Fitting a nanobody to an IclR family regulator

The surface this nanobody covered was mostly loops, with a short stretch of helix alongside. It belonged to an IclR family transcriptional regulator from Marmoricola endophyticus, and it offered aromatic rings, prolines and exposed backbone. All structures and binding effects described here were computed, so experiments might tell a different story.

Target sequence: MDRAMVLLAAVAESSATDATAQILGERTGINRATVWRILTTLEAHDMVTRDARSGQWSIGAGAVRVARAAGLDALARSARQVLSRLSLQTGETAGFAALQGSTLTYLGEVVPPDSTIASWLGHPAPLHATSTGKAYLAMLPDEEVPALVGSDPVRFNDATVTDLSALRDELGRVRERGFAECRGEYDAAVWGVASPLLDNAGRPVAVLSVWGPVGRVSPARFEALGALTQDAARSLSWR

Starting nanobody: EVQLVESGGGVVQPGGSLRLSCVASRITSNFFYVAWYRQTPGNQRDWLATINFNGFANYADSVKGRFTVSRDNAKNTVYLQMNSLRPEDTALYYCRDGGPHYWGQGTLVTVSS

Residues are numbered sequentially along each chain, without an antibody scheme. At the start, the binder's Tyr37, Trp47 and Thr50 hydrogen bonded to the backbone of target Arg155, while its Tyr33, Trp47 and Thr50 lay against target Phe156. Each candidate was made from the best design so far, the baseline, and compared with it. All substitutions were in the binder.

Under N30Q/N54V, predicted affinity for the target went down. Neither binder residue, Asn30 in CDR1 or Asn54 in CDR2, had made a lasting contact, and the candidate could not be placed reliably on the target. The contacts did not explain the loss, and neither substitution could be blamed alone. Both were dropped.

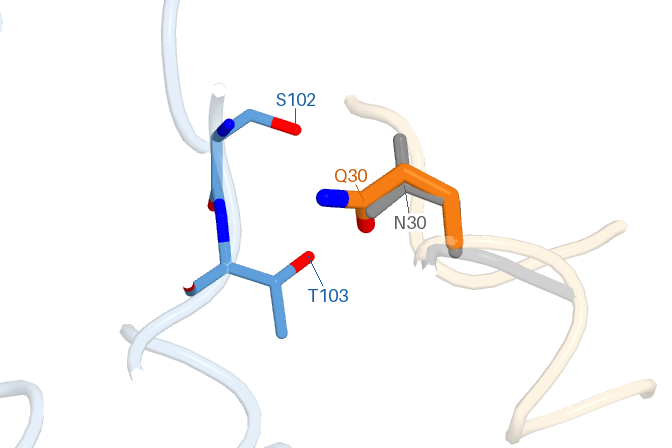
N30Q overlaid on the earlier pose, with the old side chain gray, the new one orange, and target Ser102 and Thr103 blue. Only one of the repeated predictions is pictured each time, with dashes for its possible hydrogen bonds; the description keeps to bonds found in a majority of the models.

N30R, when placed in the baseline, left modelled binding about where it was. Arginine brought length and a positive charge but, like asparagine, found no regular partner on the target. The baseline kept Asn30.

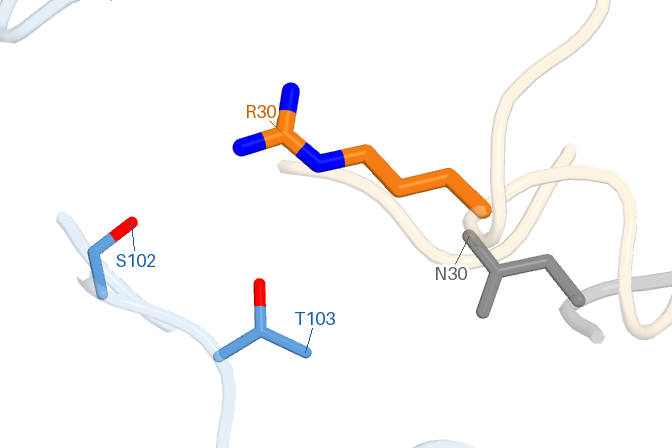
N30R with target Ser102 and Thr103.

T50Q, applied to this nanobody, yielded a far looser predicted binder. In CDR2, Thr50 had both bonded to the target's Arg155 backbone and rested against its Phe156. Glutamine can also form hydrogen bonds, but its longer chain probably could not reproduce that geometry. No dependable pose emerged, and threonine stayed.

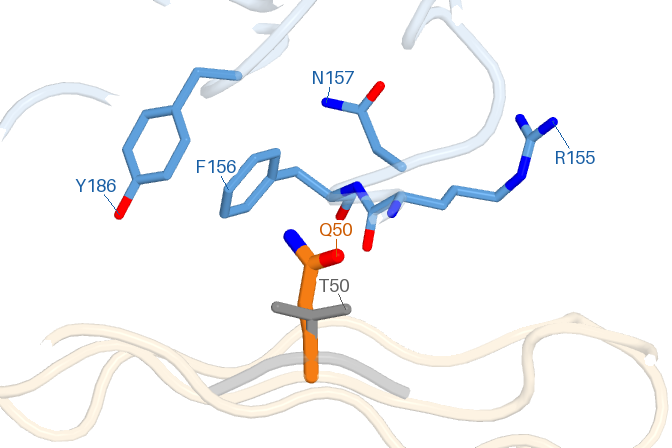
T50Q overlaid on the earlier pose, with target Arg155, Phe156, Asn157 and Tyr186.

The effect of Y33W on computed binding was neutral. Tyr33 in CDR1 had lain against target Pro126 and Phe156, and tryptophan kept both while also reaching Pro124 and Tyr186. Either aromatic side chain seemed to suit this patch of rings, but wider coverage brought no clear benefit, so tyrosine remained.

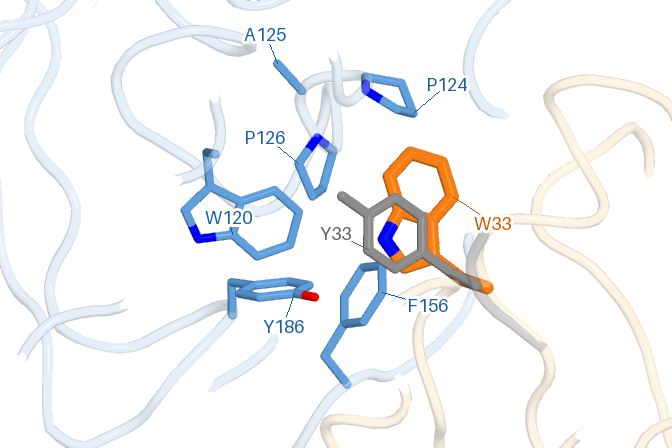
Y33W with target Trp120, Pro124, Pro126, Phe156 and Tyr186.

Under N52L, predicted affinity went up. This CDR2 position traded a hydrogen bond with target Tyr186 for nonpolar contact with target Phe156. A hydrogen bond must compete with water, so covering an aromatic surface may have been worth more. Leu52 joined the baseline.

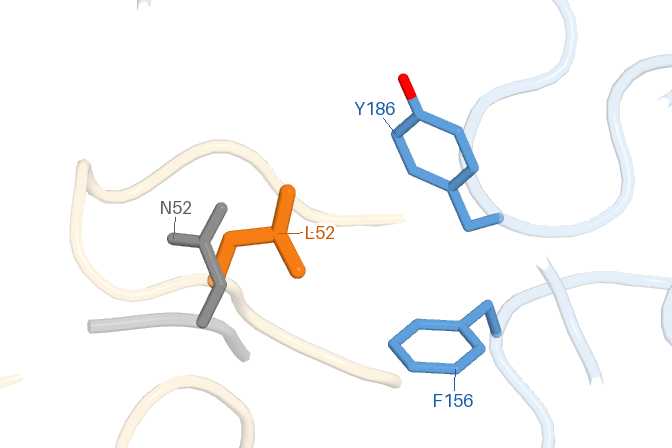
N52L with target Phe156 and Tyr186.

D97L, introduced into that new baseline, shifted modelled binding unfavorably. Asp97 in CDR3 had only grazed target Val154, and the leucine version had no trustworthy pose. So faint a contact explained little, though the aspartate may have helped shape its own loop. It was retained.

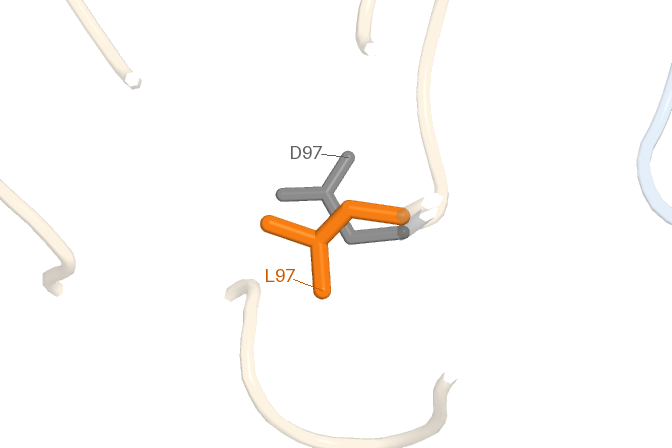
D97L, with no target residue near enough to be drawn.

N58R yielded a binder expected to hold the target far more loosely. Asn58 in CDR2 had hydrogen bonded to the backbone of target Phe156 and leaned on neighboring Asn157. A short amide suits such close pairing, which a long, charged arginine probably could not maintain. The candidate's placement was uncertain, and it was set aside.

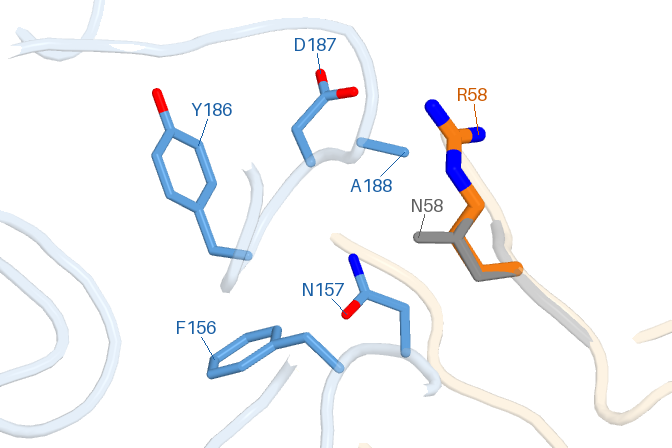
N58R overlaid on the earlier pose, with target Phe156, Asn157, Tyr186 and Asp187.

The predicted effect of L52F on binding was strongly negative. The binder's Leu52 had sat against target Phe156, whereas phenylalanine gave no convincing complex. Taken with the earlier gain over asparagine, this suggested room for a moderate hydrophobic side chain but not a larger, rigid ring. Leucine stayed.

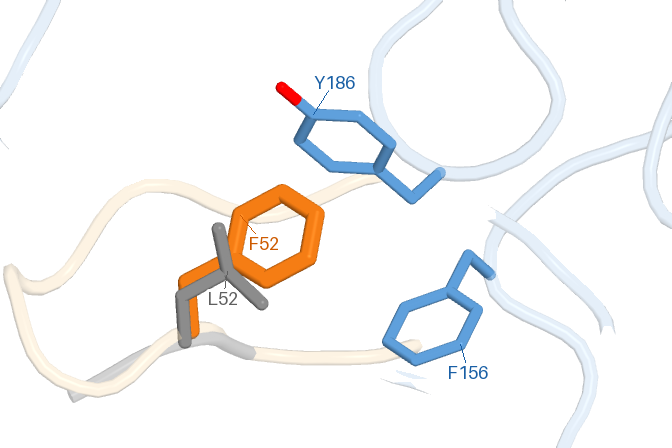
L52F overlaid on the earlier pose, with target Phe156 and Tyr186.

Under A35Y, computed affinity fell sharply. Ala35 in CDR1 had just brushed target Val154 and Arg155, and with tyrosine the binding arrangement became unclear. The small residue probably left space for the target loop to approach, space that a bulky ring would fill. Alanine was kept.

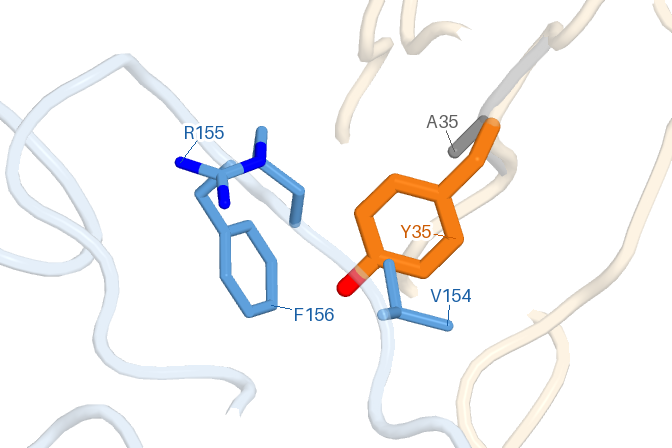
A35Y overlaid on the earlier pose, with target Val154, Arg155 and Phe156.

T50S, when placed in the baseline, shifted predicted binding far in the unfavorable direction. Serine retains a hydroxyl that could bond to the target's Arg155 backbone, yet no reliable pose was found. Threonine's extra methyl may have supplied the contact with target Phe156 or held the hydroxyl in position. Having outperformed both a longer and a smaller replacement, Thr50 remained.

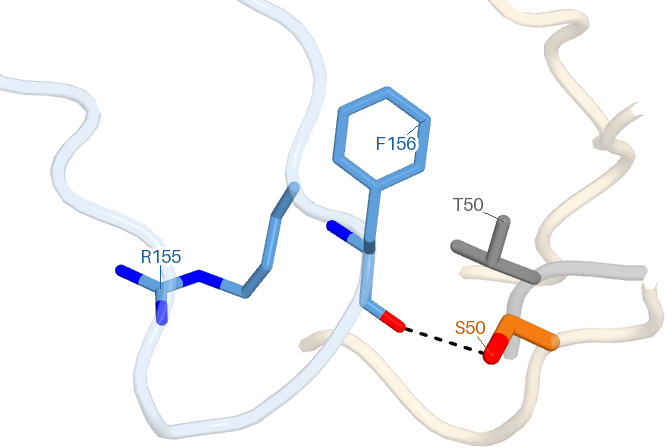
T50S with target Arg155 and Phe156.

N54S, applied to this nanobody, yielded a tighter predicted binder. The binder's Asn54 had by now come into glancing contact with target Ala118, while serine made no persistent contact. Elsewhere, binder Tyr33 gained target Tyr186, and binder Leu52 exchanged target Phe156 for Asp187. The smaller residue may have let CDR2 settle differently, an indirect benefit. Ser54 was carried forward.

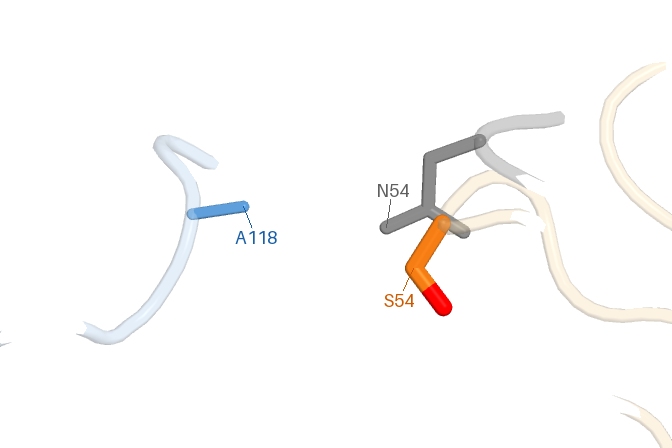
N54S with target Ala118.

The effect of Y33M on modelled binding was strongly negative. The binder's Tyr33 had spanned target Pro126, Phe156 and Tyr186, and the methionine candidate could not be positioned with confidence. Methionine is hydrophobic but flexible, and it lacks the flat face that probably suited those rings. The baseline was unchanged.

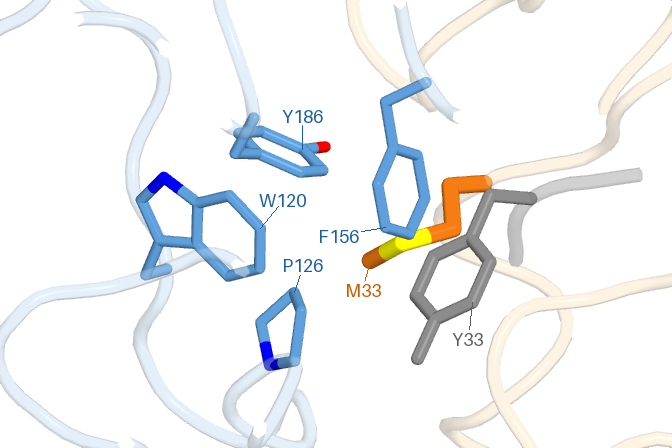
Y33M with target Trp120, Pro126, Phe156 and Tyr186.

Under G99I, predicted affinity rose. Neither glycine nor isoleucine at this CDR3 position touched the target consistently, so the contacts offered no explanation. One possibility was that a branched residue restricted the loop's motion in a helpful way. Ile99 entered the baseline.

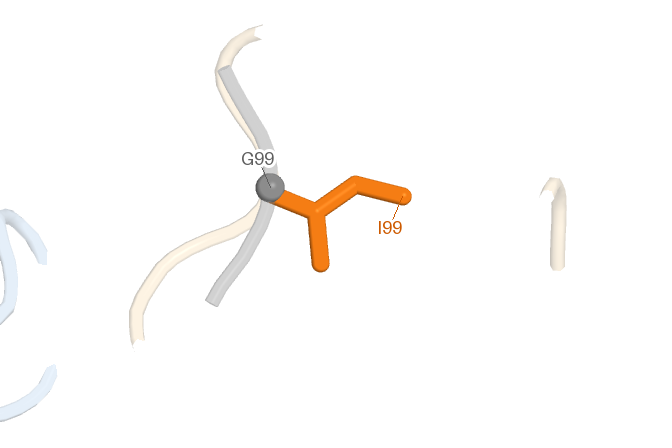
G99I, with no target residue near enough to be drawn.

F31L/H101G, added to the baseline, shifted computed binding favorably. Position 31 in CDR1 had no stable contact before or after. In CDR3, His101 had bonded to the backbone of target Pro146 and rested on target Gly150. Glycine gave up both, while binder Pro100 came to lie against target Val149. That nonpolar contact may have helped, but the credit could not be assigned to either substitution alone. Both were kept.

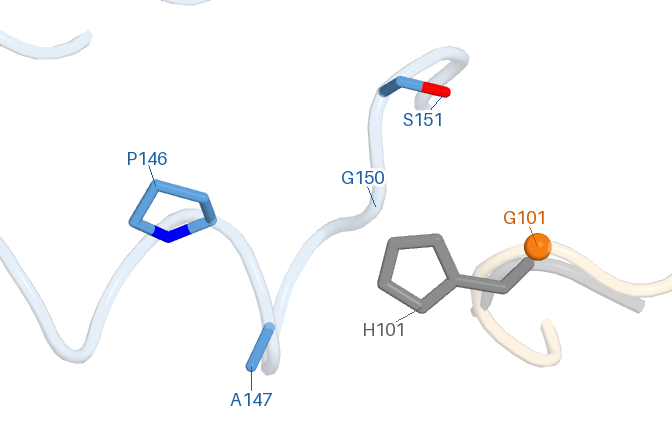
H101G with target Pro146, Ala147, Gly150 and Ser151.

Y33M, applied to this updated nanobody, yielded a looser predicted binder. Tyrosine had contacted target Pro126, Val154, Phe156 and Tyr186, and methionine lost Val154 while adding Trp120 and Pro124. Binder Phe32 swapped target Trp120 for Pro124, and binder Phe53 gained contact with target His123 and a hydrogen bond from its own backbone to target Tyr186. The loss was milder than before, but the new contacts apparently did not make up for the missing ring. Tyr33 stayed.

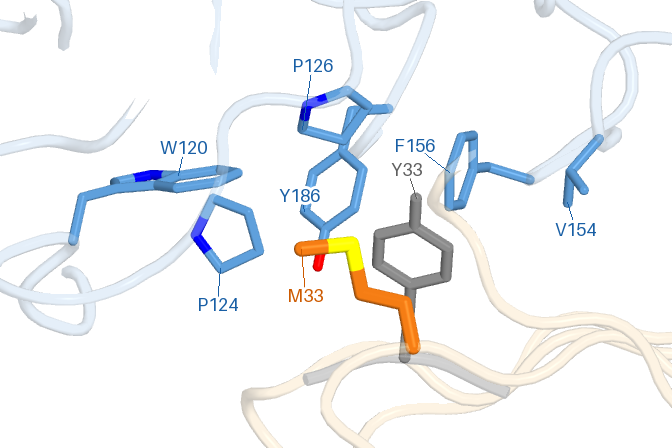
Y33M with target Trp120, Pro124, Pro126, Val154, Phe156 and Tyr186.

The best design overall carried F31L/N52L/N54S/G99I/H101G. It was predicted to bind far better than the starting nanobody, and its interface was modelled with confidence.

Final nanobody: EVQLVESGGGVVQPGGSLRLSCVASRITSNLFYVAWYRQTPGNQRDWLATILFSGFANYADSVKGRFTVSRDNAKNTVYLQMNSLRPEDTALYYCRDGIPGYWGQGTLVTVSS

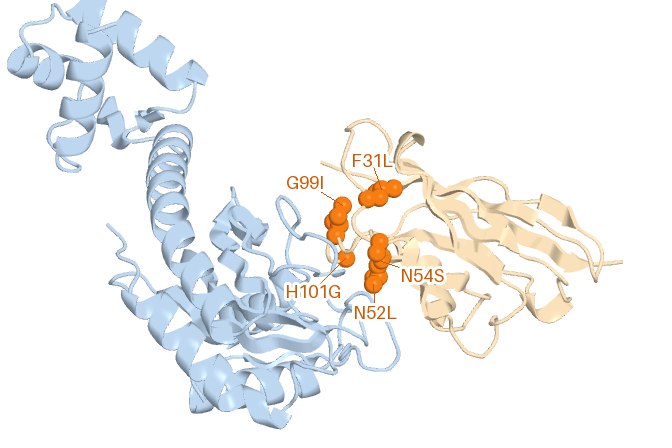
The final complex, with the target pale blue, the binder pale orange, and side chains that differ from the start as orange spheres.

The predictions favored a binder that gripped the target's backbone at Arg155 and Phe156 with closely fitted polar side chains, threonine at binder position 50 and asparagine at 58. The binder's Tyr37 and Trp47 also bonded to that stretch, and its Arg96 to the backbone of target Asp152, although these were never varied. Around this core, the preferred binder had an aromatic ring at 33 against target Pro126, Phe156 and Tyr186, and a medium-sized leucine at 52 against target Tyr186 and Asp187. Its Phe32 covered target Trp120 and His123, and its Pro100 met target Val149.

Away from direct contact, the predictions favored the binder's Ser54, Ile99 and the Leu31/Gly101 pair, for less certain reasons. They argued against bulky rings at binder positions 35 and 52, serine or glutamine at 50, arginine at 58, methionine at 33 and leucine at 97. On this surface, the shape of a side chain appeared to matter more than how much of the target it touched.